# Mutating a minibinder against a pyridoxamine 5'-phosphate oxidase domain protein

The surface this binder covers runs across helices, strands and loops, mixing many arginines with a few acidic, aromatic and aliphatic side chains. It belongs to a pyridoxamine 5'-phosphate oxidase N-terminal domain-containing protein, and the binder is a helical miniprotein of 83 residues.

Target sequence: MELAQAVDFARNHRRSVLTTIRRNGRPQLSNVLHVIGSDGRIRISLTADRAKYHNLVREPWAAIHVTREDFFAYAVVEAIASVTPVAADPHDETVEALVDYYRAANGEHPDWDDYRRAMVADRRALALLTPTHAYGML

Starting binder: SSEFAKALVADIDANASELSDQEAGAKLFFSADDHPDKMDEVLEGLEEVAANANPANRKKVEKWIEILKILIENYGKDDREAV

Computed backbone of the complex, before any changes:
């Protein structure tokens, strides 16, 4: 499967299962909402207390599984993750990236100041996954 | 009540006839992830929407209320231990 084809499919299907690697080498899987920017990188919002956060910081290999609603088409996108610093100030670079993520996913937030404070309070970061390989059935 | 919670309730109310269960569930999942502390207010608002909705929309919103109750109870438990 061509990587660009799989990334394009994932751009149009924002619900995925993220796979990260546990300390024992076994997979950790979770449902996520992802956003793919114009740069082709997959963005996932997560809090620093989540297993997926710790796993990606330790072992940056990741994959997303994206399936069509009818279950008869899917793509797996393998990637290398970069995780931002944890949000520490409502106007730091991490929070700016989270605002851009939210706007791309949902449009304007009804109270951006409240959103920014919540990102800091939740100790939130953004994972940026750079695609490297893909497979599946489209 | 928070502006986020009011806006989410109003969006779901206005679009209930067009939203699929999967689309509504995604809206609730994403909202609970971003604003877990506002979800009780969203729940109260959706219960009011269901109470005032036509029968078809009431059935849909009641299902989404059940999803939101699950999200409120289980937020964050799903991936804190698998490190």
């Amino acid at each position: 499967m061509e990587l660009a084809q799989a990334v394009d499919f994932a751009r149009n299907h924002r619900r995925s299962v993220l796979t990260t690697i546990r300390r024992n080498g076994r997979p950790q899987l979770s449902n996520v909402l992802h956003v793919i920017g114009s740069d082709g990188r997959i963005r996932i919002s997560l809090t620093a207390d989540r297993a997926k956060y710790h796993n990606l910081v330790r072992e940056p290999w990741a994959a997303i599984h994206v399936t069509r609603e009818d279950f008869f088409a899917y793509a797996v996108v393998e990637a290398i993750a970069s995780v931002t610093p944890v949000a520490a100030d409502p106007h730091d670079e991490t929070v700016e990236a989270l605002v851009d993520y939210y706007r791309a996913a949902n449009g304007e937030h009804p109270d951006w100041d409240d959103y920014r404070r919540a990102m800091v309070a939740d100790r939130r970061a953004l994972a940026l996954l750079t695609p490297t390989h893909a497979y599946g059935m489209l | 009540s928070s502006e986020f919670a009011k806006a989410l309730v109003a969006d779901i109310d206005a679009n209930a006839s067009e939203l699929s269960d999967q689309e509504a569930g995604a809206k609730l999942f994403f909202s609970a992830d971003d604003h877990p502390d506002k979800m009780d207010e969203v729940l109260e608002g959706l219960e009011e929407v269901a109470a005032n909705a036509n029968p078809a929309n009431r059935k849909k919103v009641e299902k989404w209320i059940e999803i939101l109750k699950i999200l409120i109870e289980n937020y964050g438990k799903d991936d804190r231990e698998a490190v």

At the start, the binder's first helix rests F4 and A7 against the target loop around P110. Its second helix presents F30 to target L33, and D33 to target R50 and R124, while its C-terminal tail lies along target D49 to N55.

Each candidate is made from the best design so far and compared with it. However believable they look, all structures and binding outcomes here are computed, not measured.

## H35L

What happens when leucine replaces binder H35, in the loop after helix 2? H35L underperforms the start in silico by a wide margin. The histidine hydrogen-bonds to target H109 and leans against target Y115. Leucine cannot form that bond, which may matter, but the candidate's placement is too uncertain to show its new contacts.

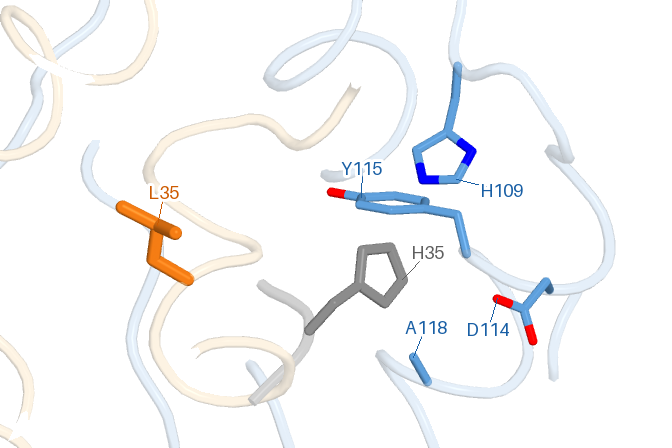
H35L laid onto the earlier pose, with the old side chain gray, the new one orange, and target H109, D114, Y115 and A118 blue. Only one of the repeated predictions is pictured each time, with dashes for its possible hydrogen bonds; the text goes by what most predictions agree on, which may be fewer bonds.

## F4A/F30D/K38E

How does a mutation in each of three helices play out? F4A/F30D/K38E heavily underperforms in silico, with no reliable pose. It removes the rings that meet target H109, P110 and L33, and reverses the charge that pairs with target D114. Any of these changes could be responsible.

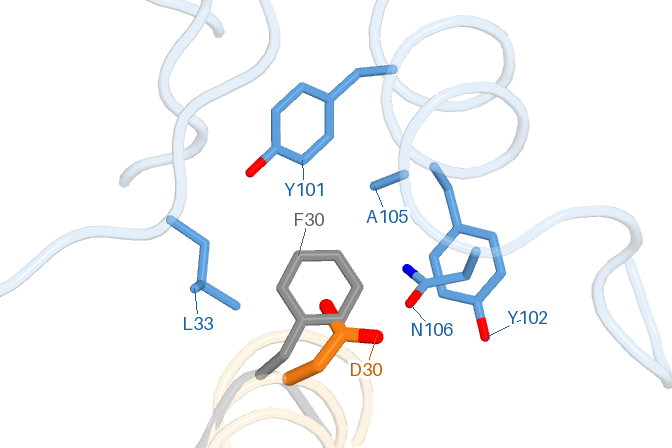
F30D laid onto the earlier pose, near target L33, Y101, Y102, A105 and N106.

## R80E

Does reversing a charge in the tail matter? R80E performs about the same in silico and is not kept. The arginine forms a salt bridge with target D49 but sits near the like-charged target R50, whereas glutamate makes no lasting contact. Losing an attraction and a repulsion together may roughly cancel out.

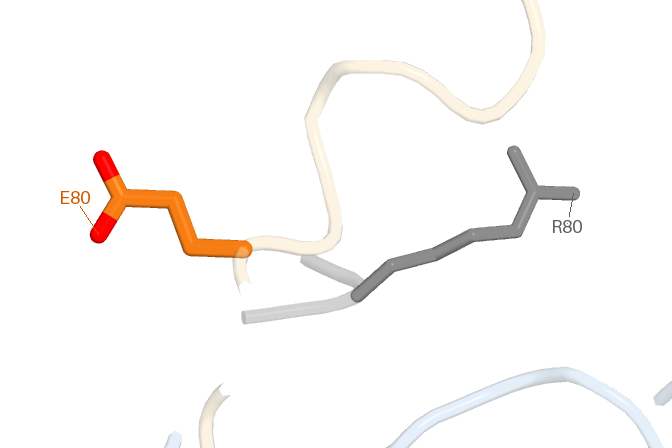
R80E, with the old binder laid onto the new pose and no target residue near enough to draw.

## F4K/K38G/D79A

What if helix 1, helix 3 and the tail change together? In silico, F4K/K38G/D79A underperforms severely and cannot be placed with confidence. Gone are the ring beside target H109 and P110, the lysine paired with target D114, and the carboxylate bridging target R50 and K52. Their separate costs are unknown.

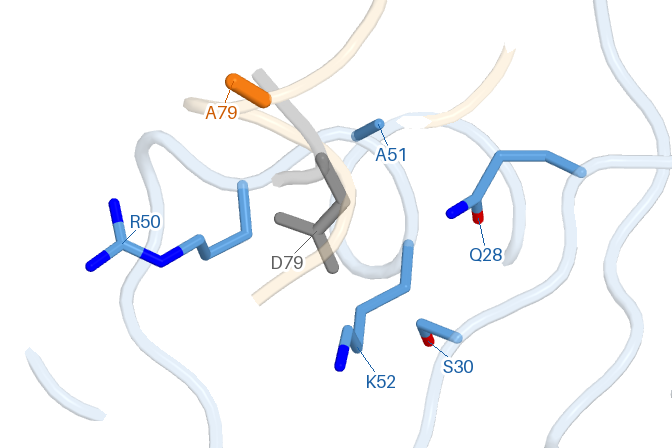
D79A beside target Q28, S30, R50, A51 and K52.

## E81R

How does arginine fare at tail position 81? E81R greatly underperforms in silico. The glutamate only grazes target A51 and the candidate has no dependable pose, so contacts do not explain the result. Repulsion from this arginine-rich surface is one possibility.

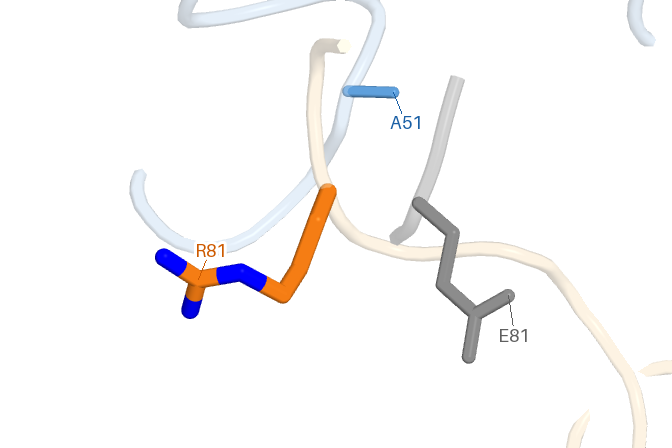
E81R next to target A51.

## E3K

What does a charge reversal in helix 1 do? E3K outperforms the start in silico and becomes the best design so far. Glutamate brushes target P110, and lysine brushes target D111 as well. A positive charge plausibly suits that acidic neighbor, although no salt bridge appears there and binder D33 loses its bridge to target R50.

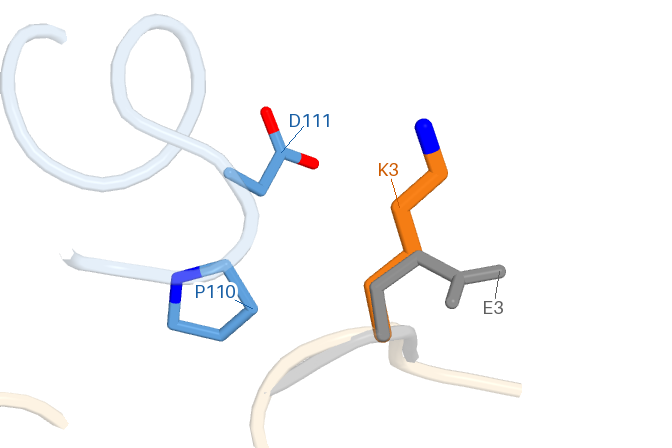
E3K near target P110 and D111.

## D34H

And histidine at the end of helix 2? D34H outperforms the E3K design in silico and is carried forward. The aspartate only skims its surroundings, which include the acidic target D122. Histidine hydrogen-bonds to target S45 and settles against target M119 and R124, suggesting that a larger polar ring fills this spot better.

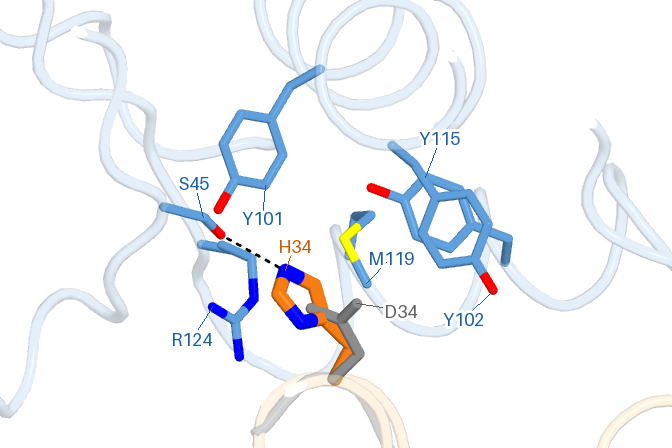
D34H among target S45, Y101, Y102, Y115, M119 and R124.

## H35V

What comes of valine at loop position 35? H35V underperforms sharply in silico. The hydrogen bond to target H109 and the contact with target Y115 vanish, and valine finds no stable partner. Binder H34 also trades target M119 and R124 for Y101. As with leucine, an aliphatic side chain seems a poor substitute for the polar ring.

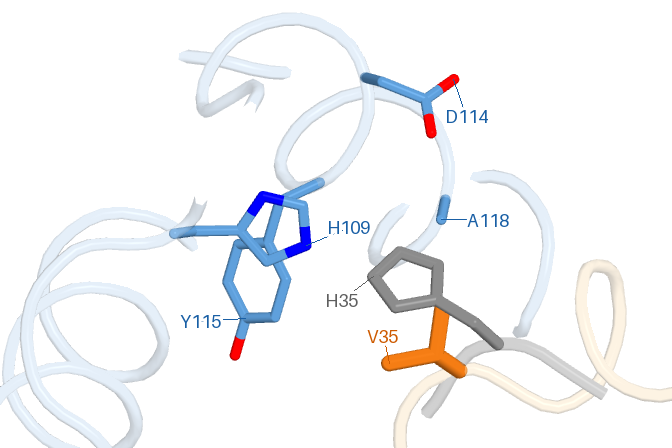
H35V with target H109, D114, Y115 and A118.

## Q22K/H35Q/D79Y

How do mutations in helix 2, the following loop and the tail add up? Together, Q22K/H35Q/D79Y underperforms in silico. Binder K22 gains a salt bridge to target E69, but Q35 lacks the hydrogen bond to target H109, and Y79 gives up aspartate's bonds to target Q28, A51 and K52. The losses probably outweigh the gain.

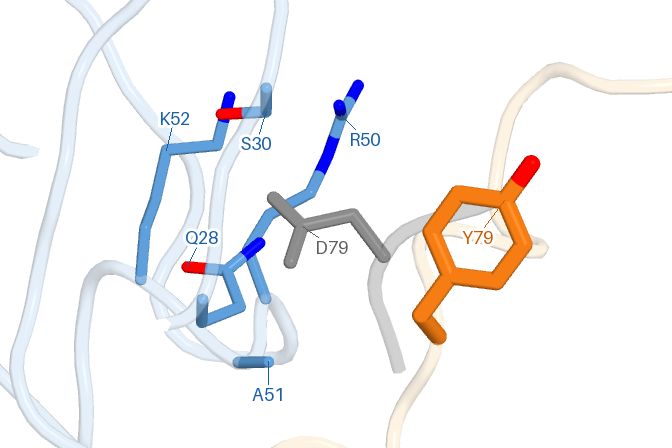
D79Y near target Q28, S30, R50, A51 and K52.

## K38R

Are lysine and arginine interchangeable in helix 3? K38R underperforms in silico. Both side chains form a salt bridge with target D114, and binder D79 even adds a hydrogen bond to the backbone of target K52. The contacts leave the preference for lysine unexplained.

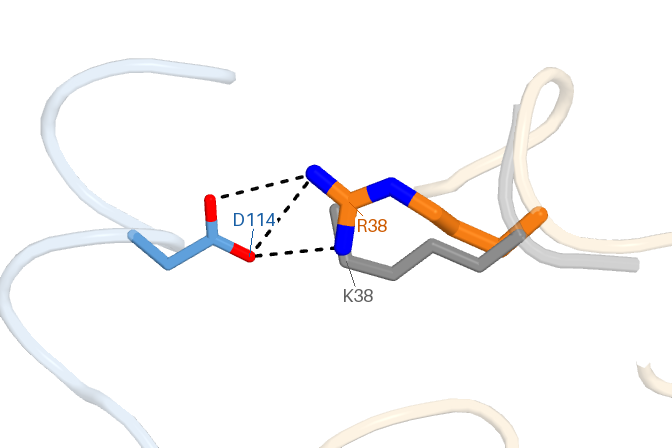
K38R opposite target D114.

## D33Y

What follows when an acid in helix 2 becomes aromatic? The D33Y candidate underperforms in silico. Tyrosine keeps the backbone hydrogen bond to target R124 and reaches target S45, but forfeits the R124 salt bridge. Binder H34 also loses its hold on target S45, M119 and R124, so the bulky ring may be crowding its neighbor.

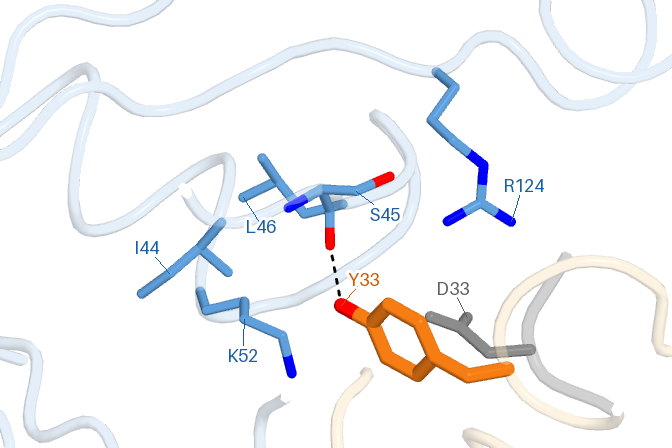
D33Y beside target I44, S45, L46, K52 and R124.

## F29I/R80Y/A82E

What about changing helix 2 along with two tail positions? F29I/R80Y/A82E underperforms the best design so far in silico. Binder I29 still meets target L33, while Y80 touches target D49 and R50 without arginine's salt bridge. Binder E82 pairs with target R22 but loses the backbone hydrogen bond to target N55, and binder V83 leaves target A51 and H54. A less well seated tail is a possible cause, though no single mutation can be blamed.

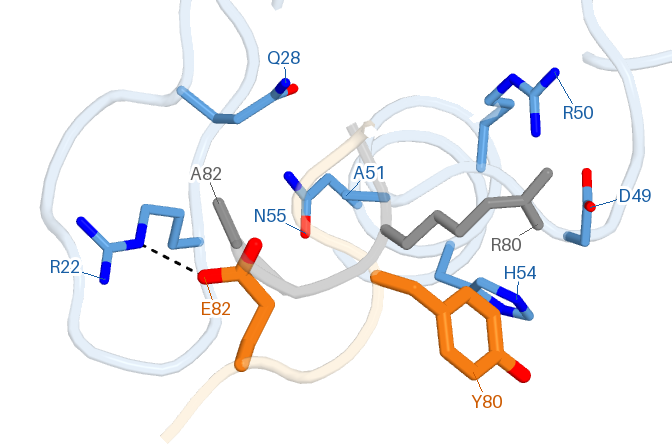
A82E and R80Y, with the old binder laid onto the new pose, near target R22, D49, R50 and N55.

## F4Y

Does an added hydroxyl on the helix 1 ring make a difference? F4Y comes out about level in silico, so phenylalanine stays. Either ring lies against target H109 and P110, and the hydroxyl picks up no hydrogen bond to the target.

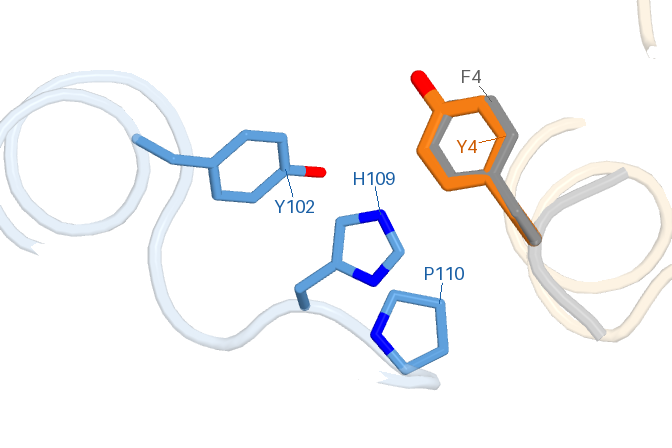
F4Y with target Y102, H109 and P110.

## A82V

How does the tail respond to a branched side chain? A82V roughly ties in silico and is set aside. Like alanine, valine contacts target R22 and Q28 and keeps the backbone hydrogen bond to target N55. Binder V83 slips off target H54 at no evident net cost.

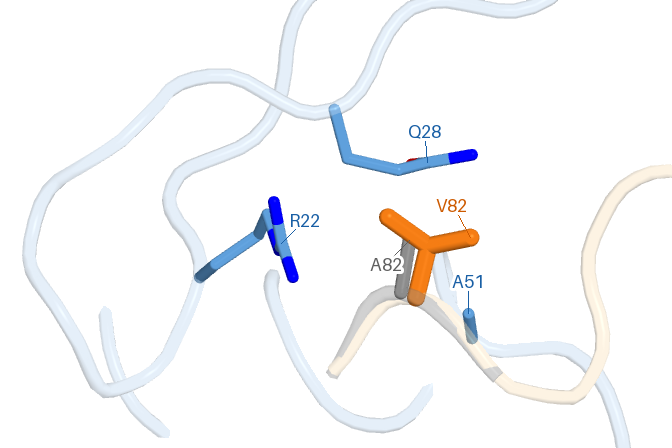
A82V near target R22, Q28 and A51.

## A26T/E44A/E81G

What results from adding a threonine and removing two glutamates? A26T/E44A/E81G outperforms in silico, and all three mutations are kept. In helix 2, where alanine hardly reaches target R14 and L33, threonine sits against both and hydrogen-bonds to target R15. Position 44, in helix 3, has no persistent target contact either way.

In the tail, G81 only grazes target R22, but its flexibility may help binder D78 form a new salt bridge with target R50. The credit cannot be divided among the three.

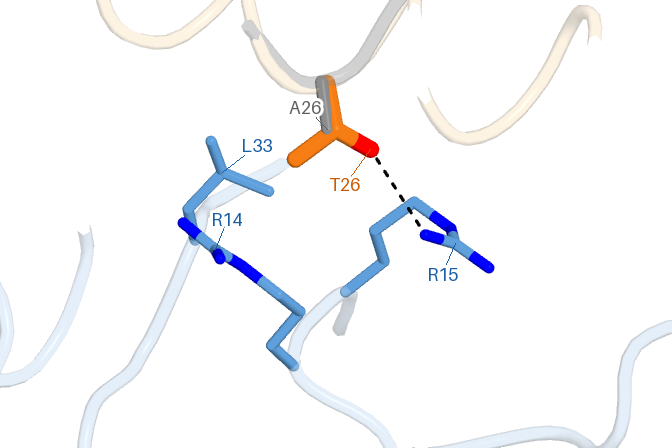
A26T beside target R14, R15 and L33.

## A7L

What does a larger hydrophobic side chain do in helix 1? With A7L, the design underperforms in silico. Leucine meets target P110 just as alanine does, while binder K3 shifts from target D111 to P110. The extra bulk might disturb how the helix sits, but the contacts offer no clear cause.

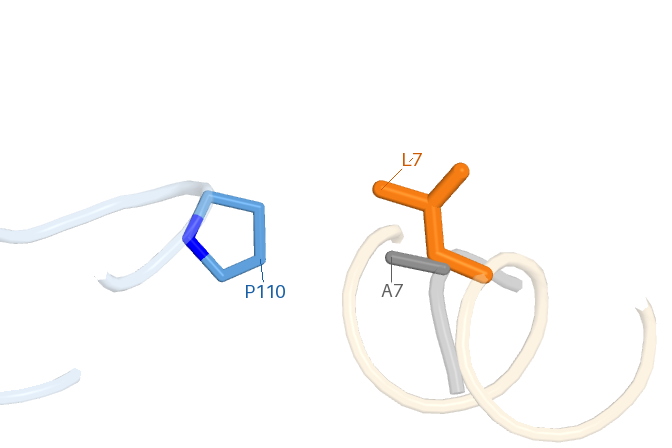
A7L against target P110.

## A82D

How does a short acid fare at tail position 82? A82D outperforms in silico and joins the best design so far. Here alanine touches target Q28, whereas aspartate lies against target R22, and both make the backbone hydrogen bond to target N55. Binder D78 and D79 gain hydrogen bonds to target R50 and Q28, respectively. A negative charge near R22 may help when the tail stays seated, even without a salt bridge.

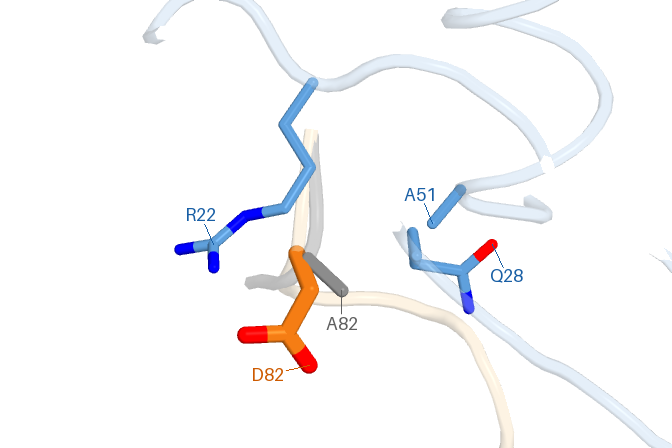
A82D with target R22, Q28 and A51.

## F30K

What if lysine takes the place of F30 in helix 2? In silico, F30K underperforms by a long way. The phenylalanine nestles among target L33, Y101, Y102, A105 and N106, while lysine keeps only L33 and a hydrogen bond to N106. Binder Q22 and T26 also lose their hydrogen bonds to target R15. This largely hydrophobic patch appears to prefer a ring to a charge.

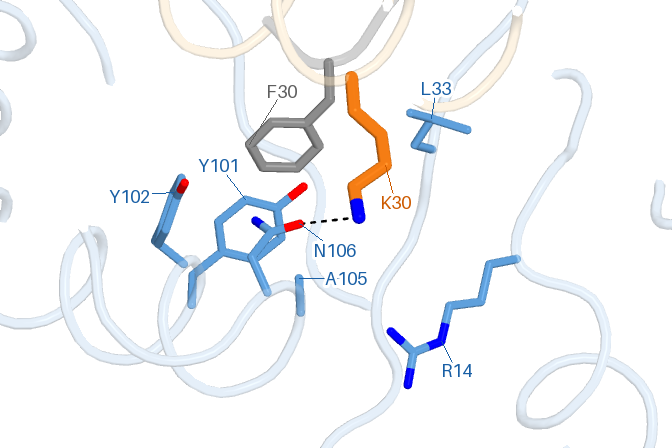
F30K among target R14, L33, Y101, Y102, A105 and N106.

## T26D

Does a charge at helix 2 position 26 change anything? T26D leaves performance essentially unchanged in silico, and threonine remains. A salt bridge to target R15 replaces the hydrogen bond, and contact with target L33 persists. Either kind of polar partner seems to satisfy this arginine.

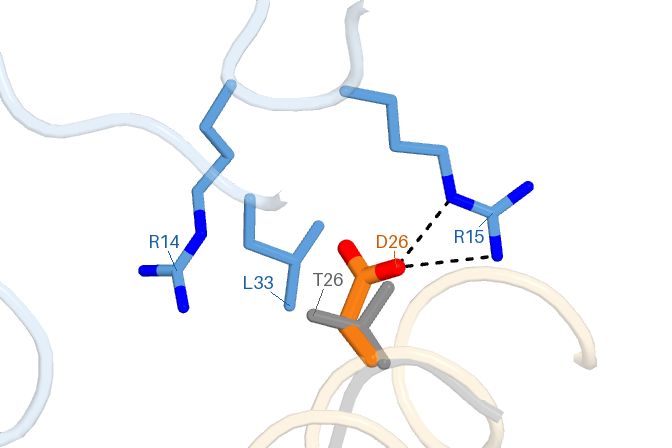
T26D near target R14, R15 and L33.

## E3K/A26T/D34H/E44A/E81G/A82D

The best design overall carries these six mutations. It far outperforms the start in silico, and its interface is predicted with confidence.

Final sequence: SSKFAKALVADIDANASELSDQEAGTKLFFSADHHPDKMDEVLAGLEEVAANANPANRKKVEKWIEILKILIENYGKDDRGDV

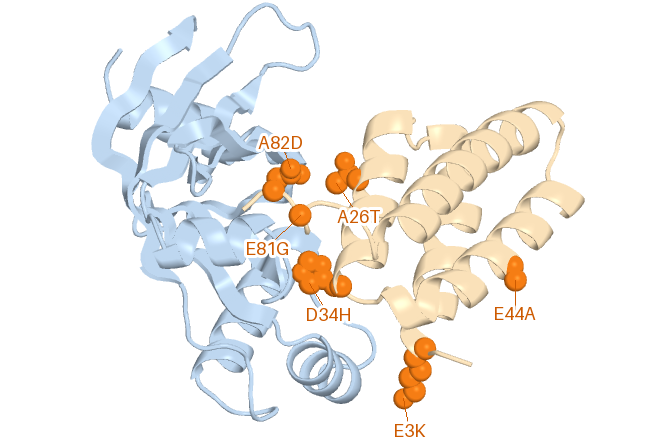
The whole final complex, with the target pale blue, the binder pale orange and the side chains that differ from the start as orange spheres.

## What this target wants from a binder

The predictions favor an interface built around helix 2 and the loop after it. Binder position 30 calls for a hydrophobic ring against target L33, Y101 and Y102. Histidine suits position 34, reaching target S45, M119 and R124, and position 35, reaching target H109 and Y115. A small polar or acidic residue at 26 serves target R15, and aspartate at 33 pairs with target R50 and R124.

Around that center, the predictions favor complementary charge: lysines at binder positions 3 and 38 near target D111 and D114, and aspartates at 78, 79 and 82 near target R50, K52 and R22. Target P110 is best met by phenylalanine or tyrosine at binder position 4 and alanine at 7.

The changes most disfavored on their own are aliphatic residues at binder position 35, lysine at 30 and arginine at 81. Larger side chains at 7, 33 and 38 also do worse in the predictions, even when they preserve an existing contact.